# Reshaping a minibinder for a ModE family regulator

The target is a ModE family transcriptional regulator from Candidatus Bathyarchaeota archaeon.

Target sequence: MSEPQPAFKLWLEIEDGYVFGPGVYNLLIAIERTGTLKEASQQLGMSYRYAWGLIKKAEEKLGESLIVASKGGRLGGGSSTITETGAKYIKDFERIQDQLHEFRDSLRVEGTVLRIDGNEVVVSFDSNVFLVKGDKVRLTKA

Starting binder: DDDRPFLFRLRLRRRDGKKVLSLEVPEYGRSRNRDRFRRIARALPDYLRENVFPESADVEIEIEFD

A model of the two together, with the target as the first chain:
């Protein structure tokens, strides 16, 4: 591909500190999926201790819990569930990230040639496109 | 290098009771894509304001170019 696209990383911060970034987000999603921090960390290729540290650091800066661990766990993982606060941050992060993804997609869209008028082409798009008068574009057949 | 991806860093902060979205844009001063990526960076705040923060009209957005 000869034309690069932007990529995005997102953090939710308090007072210039990193609190809730991609690492914590992915870990919470994996906990939701697996039910334990141990299995979540394994799926993400990180140690249990490192994963625990990521969550505890985020919770410390937030002043709120993101997960609740079950008491009965003796194998270091136990059962873990996401708190209401954790679910809120997951939702906020996903909403912003989804819109960044859609914005990126709007930079490259497919259109249908409706007609050709000499050296001009009329193109129809099924979605919003980010173009302004004077933009240079490259057209490639699909 | 014209084929390098641009990595935009976004930080949503709270400051004085308001949300501040900081957008850090890497410098590509000699890239043939520089003007395109600068236009993209300038359009992104309005896009997010319209699609993510409609009730947060008091979201302040900062753009930093290297």
């Amino acid at each position: 591909m000869s034309e690069p696209q932007p990529a995005f990383k997102l953090w939710l911060e308090i007072e210039d500190g990193y609190v809730f970034g991609p690492g914590v987000y992915n870990l919470l999603i994996a906990i939701e999926r697996t039910g334990t921090l141990k299995e979540a960390s394994q799926q993400l290729g990180m140690s249990y201790r490192y994963a625990w540290g990521l969550i505890k650091k985020a919770e410390e800066k937030l002043g709120e819990s993101l997960i609740v661990a079950s008491k009965g766990g003796r194998l270091g993982g136990g059962s873990s569930t996401i708190t209401e606060t954790g679910a809120k941050y997951i939702k906020d992060f996903e909403r912003i990230q989804d819109q960044l993804h859609e914005f990126r997609d709007s930079l490259r869209v497919e259109g249908t040639v409706l007609r050709i008028d000499g050296n001009e082409v009329v193109v129809s798009f099924d979605s919003n496109v980010f173009l302004v008068k004077g933009d240079k574009v490259r057209l490639t057949k699909a | 290098d014209d084929d390098r991806p641009f990595l935009f860093r976004l930080r949503l902060r709270r400051r004085d009771g308001k949300k501040v979205l900081s957008l850090e844009v890497p410098e590509y001063g000699r890239s043939r894509n520089r003007d395109r990526f600068r236009r993209i960076a300038r359009a992104l705040p309005d896009y997010l304001r319209e699609n993510v923060f409609p009730e947060s009209a008091d979201v302040e957005i900062e753009i930093e170019f290297d």

Every structure and binding outcome here is computed, not measured.

## P5V+L7F+A43F+L44K

Would P5V+L7F+A43F+L44K change how the starting binder holds the target? Yes, it is predicted to bind more weakly. No reliable complex emerges, so we reason from the old contacts. Binder helix residue L44 lies against target F8, L100 and F103, where lysine would bury a charge. That is a plausible cause, though the bulkier A43F and the two strand replacements may contribute. The starting binder remains our working design, the one we build on.

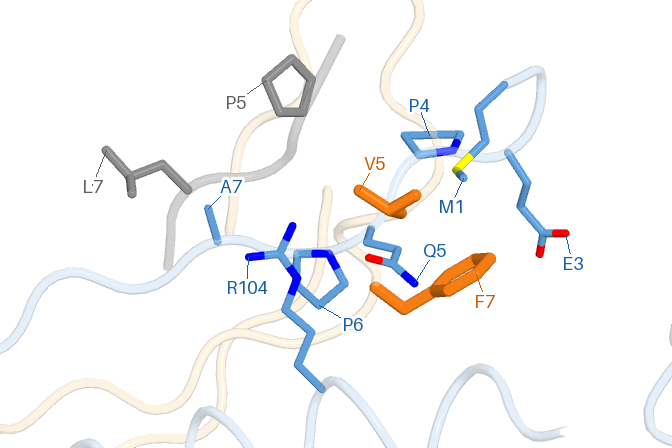
L7F+P5V laid onto the earlier pose near target Q5, P6 and A7, with old side chains gray, new ones orange and target residues blue. Dashes in these pictures mark polar contacts in a single prediction; the text follows the consensus of the predictions, so the two can differ.

## L7S+L12I+I40F+F53L

What does L7S+L12I+I40F+F53L do to affinity? It lowers predicted affinity, and the binder's placement becomes uncertain. Binder helix residue I40 fits among target P6, F103 and L107, which phenylalanine may crowd. Serine could also forfeit the strand's leucine contacts with target A7, F8 and K9. We keep none of the four.

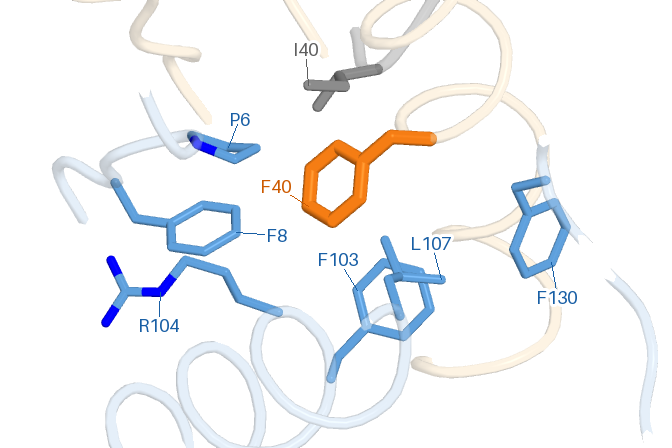
I40F among target P6, F8, F103 and L107.

## L12K+N33T

Does L12K+N33T improve binding? No, modelled binding worsens, with no dependable pose, and we drop both. Binder loop residue N33 only grazes target P4, whereas binder strand residue L12 rests on the target's own L12. Putting a charge against that leucine seems the likelier problem.

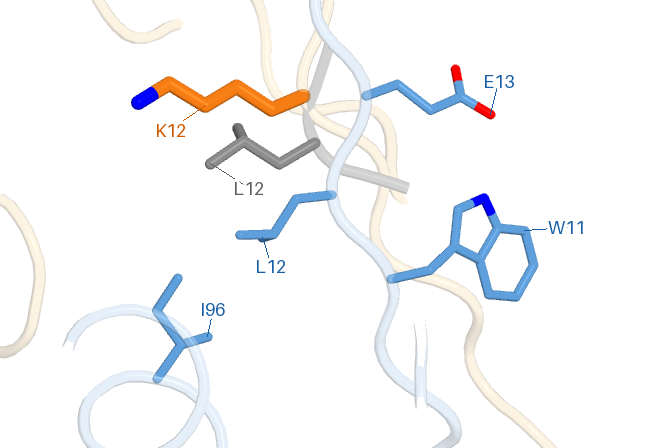
L12K beside target W11, L12, E13 and I96.

## L10A+N33L+R36F+N51D

Would L10A+N33L+R36F+N51D bind any differently from the working design? Yes, more weakly by prediction, so we set it aside. Binder strand residue L10 reaches target F8 and L100, and alanine may fall short. In the binder's helix, R36F removes the charge that pairs with target E3, while N51D adds one beside target Q99. Without a trustworthy structure, we cannot divide the blame.

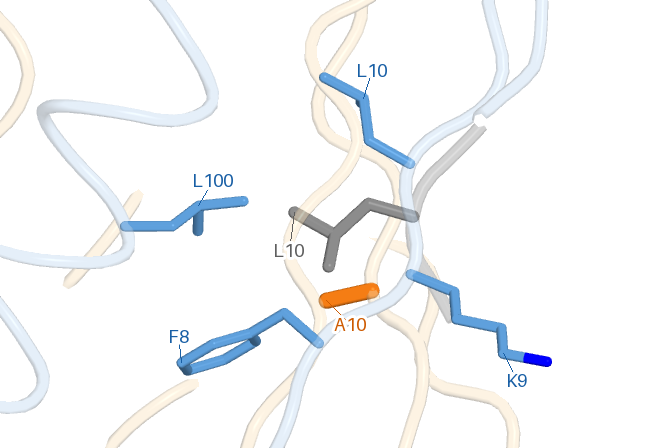
L10A laid onto the earlier pose, with target F8, K9, L10 and L100.

## R11M+R36P

Can you tell me what R11M+R36P does to affinity? It lowers computed affinity and leaves the pose unresolved. Binder R11 forms a salt bridge with target E13 and a hydrogen bond to target Y18, while binder R36 pairs with target E3. Neither replacement supplies a charge, and proline may also distort the helix. Both arginines stay.

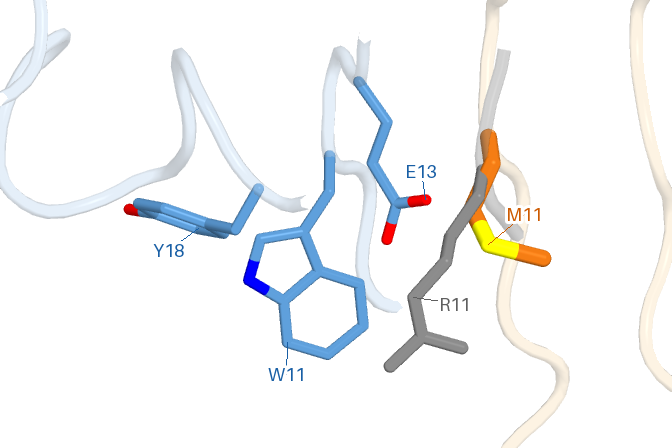
R11M beside target W11, E13 and Y18.

## D16R+Y47H

Does D16R+Y47H improve binding? Yes, it is predicted to. On the binder's helix, histidine keeps tyrosine's contacts with target Q99 and F103 and adds a hydrogen bond to the Q99 backbone, perhaps because the shorter side chain is better placed. In a binder loop, R16 now brushes target E15, an opposite charge. Either could help, and both enter the working design.

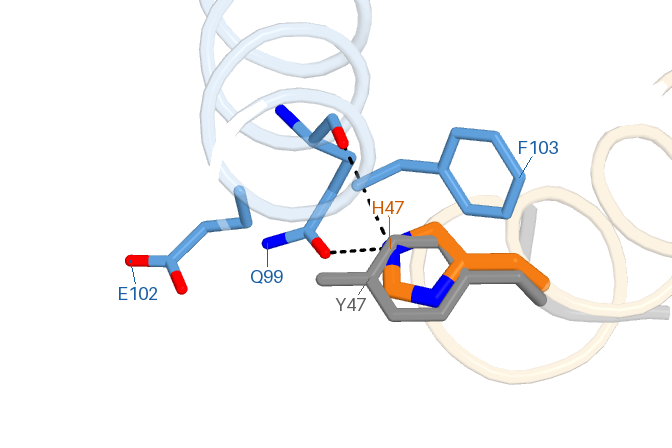
Y47H beside target Q99, E102 and F103.

## P5T+L7Y+L12Y+R14V

Would P5T+L7Y+L12Y+R14V alter binding? Yes, predicted binding is far weaker, and the design is discarded. All four lie on the binder strand that pairs with the target's strand, where binder L12 makes backbone hydrogen bonds to target W11 and E13. Together they may upset that pairing, but no credible complex is available to show how.

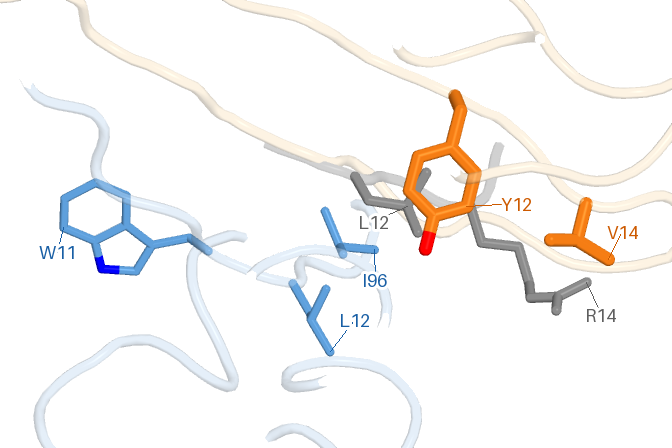
L12Y+R14V laid onto the earlier pose, with target W11, L12 and I96.

## P5I+L10V

What happens to affinity with P5I+L10V? It rises in the model. Binder V10 keeps leucine's backbone bonds and its contacts with target F8 and L100, and now also meets target L10. Binder I5 only skims the target, but nearby binder D3 and R4 gain hydrogen bonds to target S2 and Q5, respectively. Both new side chains favor strands, so steadier pairing is a reasonable inference. We carry both forward.

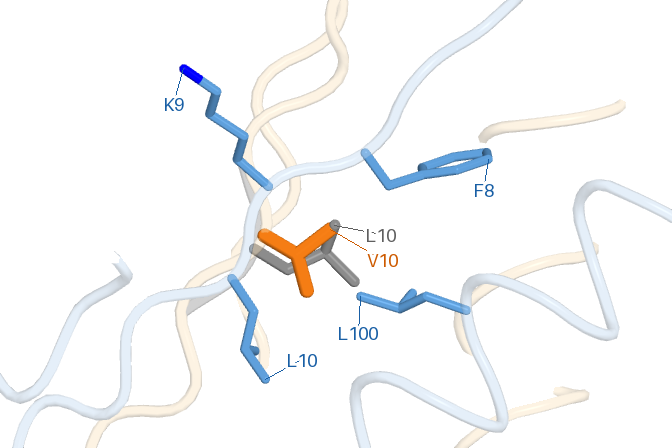
L10V among target F8, K9, L10 and L100.

## R9D+N51Y

Does R9D+N51Y strengthen binding? No, it is expected to weaken it. Binder R9 lies along target W11, a ring that the short aspartate scarcely reaches. Binder Y51 still touches target Q99, but elsewhere on the helix R36 loses its salt bridge to target E3, and I40 leaves target P6 and F8. The cost may be spread over strand and helix, and we keep neither replacement.

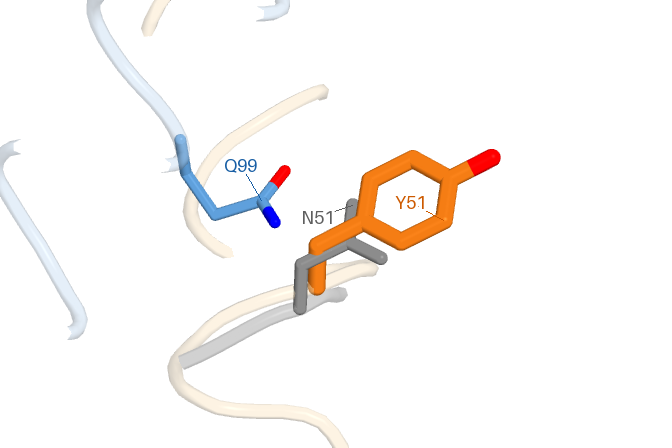
N51Y beside target Q99.

## L7R+R42E

Would L7R+R42E bind differently from the working design? Yes, the prediction is weaker binding, so we pass over it. On the binder's strand, R7 brings a positive charge close to target K9 and gives up leucine's contacts with target A7 and F8. Repulsion is a likely contributor, since binder position 42 makes no lasting contact with either side chain in place.

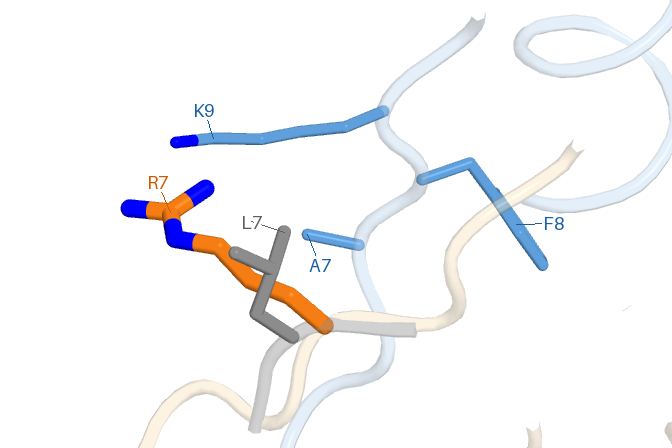
L7R beside target A7, F8 and K9.

## R4S+F6L+R14Q+E27G

What does R4S+F6L+R14Q+E27G do to affinity? It raises predicted affinity. On the binder's strand, L6 keeps its backbone bonds and rests against target Q5 as well as P4. Yet binder S4 loses a backbone bond to target Q5, binder Q14 loses arginine's bonds to target E13 and E15, and binder loop position 27 stays out of contact. The contacts do not readily explain the gain, but all four join the working design.

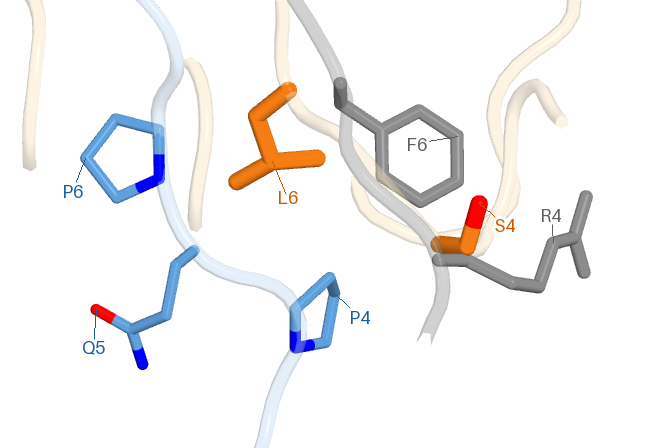
F6L+R4S beside target P4, Q5 and P6.

## R11E+R13L+Q14S+A43Q

Does R11E+R13L+Q14S+A43Q improve binding? No, computed binding is far worse, with no convincing pose. R11E turns the binder's partner for target E13 into a like charge. A43Q puts a longer, polar side chain where the binder's helix meets target F103 and F130. Either could be costly, as could the other strand changes, and we reject the set.

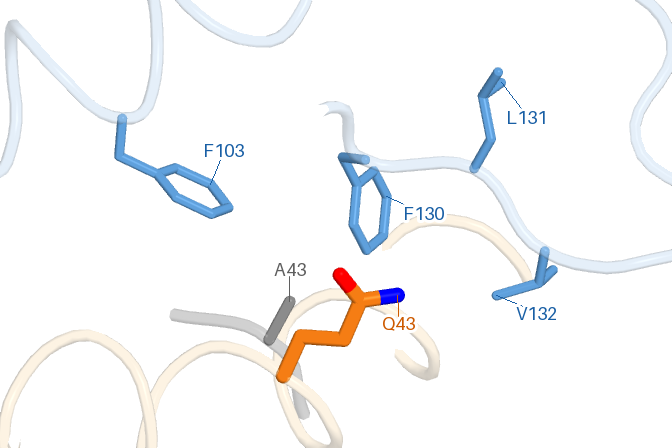
A43Q laid onto the earlier pose, with target F103, F130, L131 and V132.

## L7N+R9Q+L12Y+S56D

Would L7N+R9Q+L12Y+S56D change the binder's hold? Yes, it is predicted to loosen. Binder Y12 adds contact with target I96, Q9 still meets target W11, and the loop's D56 has no steady partner. Binder N7, however, no longer rests on target K9. That loss may outweigh the gain, though this design cannot isolate it. The working design stands.

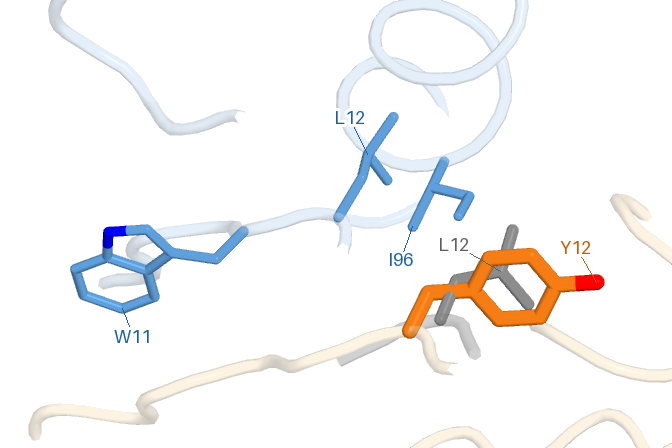
L12Y beside target W11, L12 and I96.

## S4Q+I5Y

Can you tell me what S4Q+I5Y does to affinity? It leaves modelled affinity about unchanged. Binder Y5 settles against target A7, while binder Q4, like serine, only brushes target P4 and Q5. Extra contact at this end of the strand seems to count for little, and neither replacement is adopted.

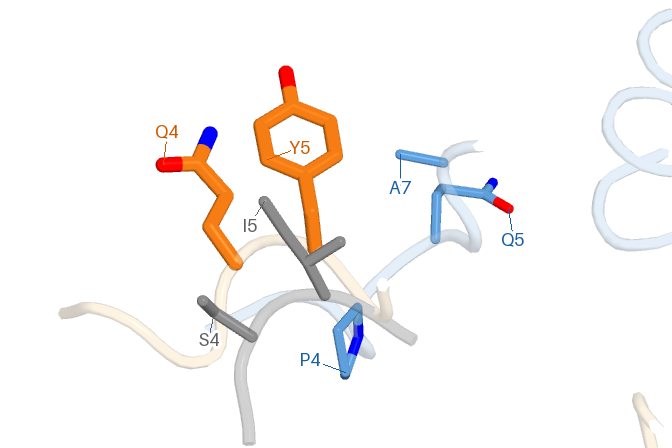
I5Y+S4Q beside target P4, Q5 and A7.

## L12Y+G29R+N33H+F37M

Does L12Y+G29R+N33H+F37M improve binding? Yes, in the prediction, and we keep all four. Binder Y12 preserves the strand pairing and spans target L12 and I96, hydrophobic partners that suit its ring. Binder H33 still meets target P4, binder R29 and M37 make no steady contact, and binder I40 shifts from target P6 to F8. Tyrosine's reach is a tempting explanation, but L12Y also appears in two poorer designs, so its companions seem to matter.

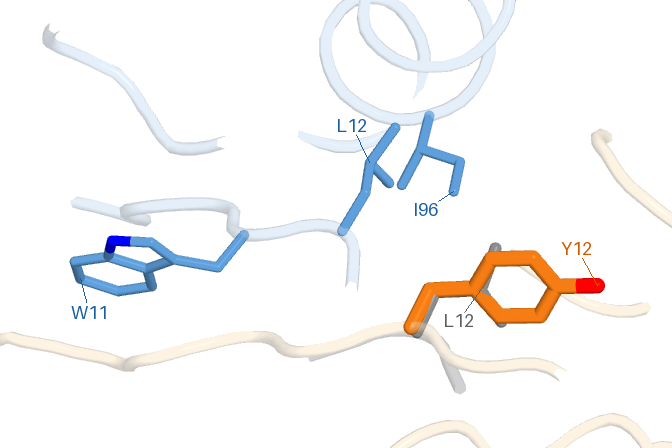
L12Y with target W11, L12 and I96.

## L7W+R36F

Would L7W+R36F bind any differently? No, predicted binding is essentially the same, and the working design stays. Binder W7 covers target A7, F8 and K9. Binder F36 trades arginine's salt bridge and hydrogen bond for contact with target P4 and P6, while binder R39 takes over the pairing with target E3. Gains and losses may simply cancel.

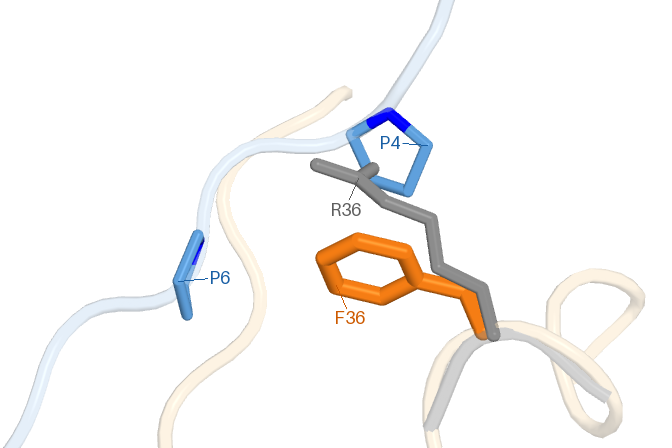
R36F near target P4 and P6, with the old binder laid onto the new pose.

## E55D+F65Y

What does E55D+F65Y do to affinity? It leaves computed affinity roughly where it is. Binder position 55 is in a loop and 65 is on the third strand. Neither engages the target before or after, which probably explains the result, and we adopt neither.

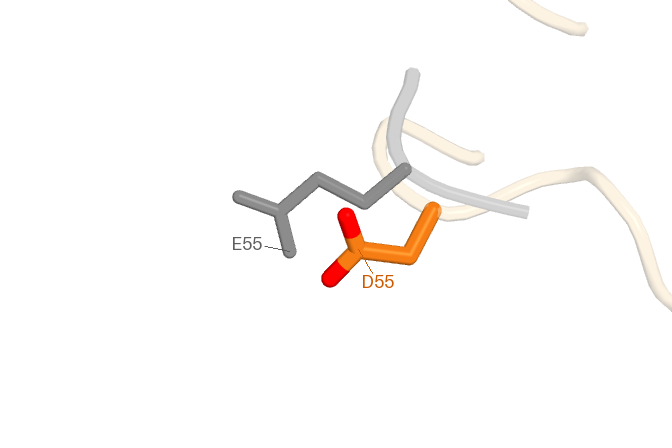
E55D, with no target residue close enough to draw.

## What the target asks of a binder

The best design overall carries R4S+P5I+F6L+L10V+L12Y+R14Q+D16R+E27G+G29R+N33H+F37M+Y47H. It is predicted to bind far better than the starting binder, with a confidently modelled interface.

Final binder: DDDSILLFRVRYRQRRGKKVLSLEVPGYRRSRHRDRMRRIARALPDHLRENVFPESADVEIEIEFD

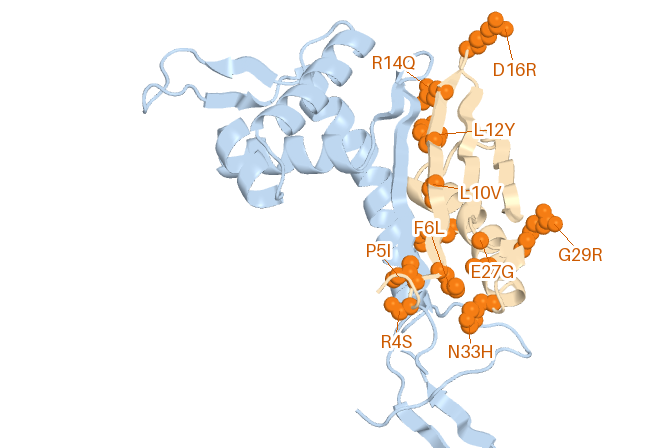
The whole final complex, with the target pale blue, the binder pale orange and side chains that differ from the start as orange spheres.

The predictions favor a binder strand whose positions 6, 8, 10 and 12 pair with the target's backbone from Q5 to E13. These positions suit hydrophobic or aromatic side chains, here leucine, phenylalanine, valine and tyrosine. Between them, leucine or tryptophan at 7 lies along target K9, and arginines at 9 and 11 rest on target W11.

They also favor a binder helix with nonpolar I40, A43, L44 and L48 over target F8, L100, F103, L107 and F130. At its edges, binder H47 hydrogen-bonds to target Q99, and an arginine at 36 or 39 pairs with target E3.

Because replacements come in groups, the warnings are inferences. The predictions argue against lysine at binder 12 or 44, bulk at 40 or 43, alanine at 10, proline at 36, small polar residues at 7, and like charges facing target K9 or E13.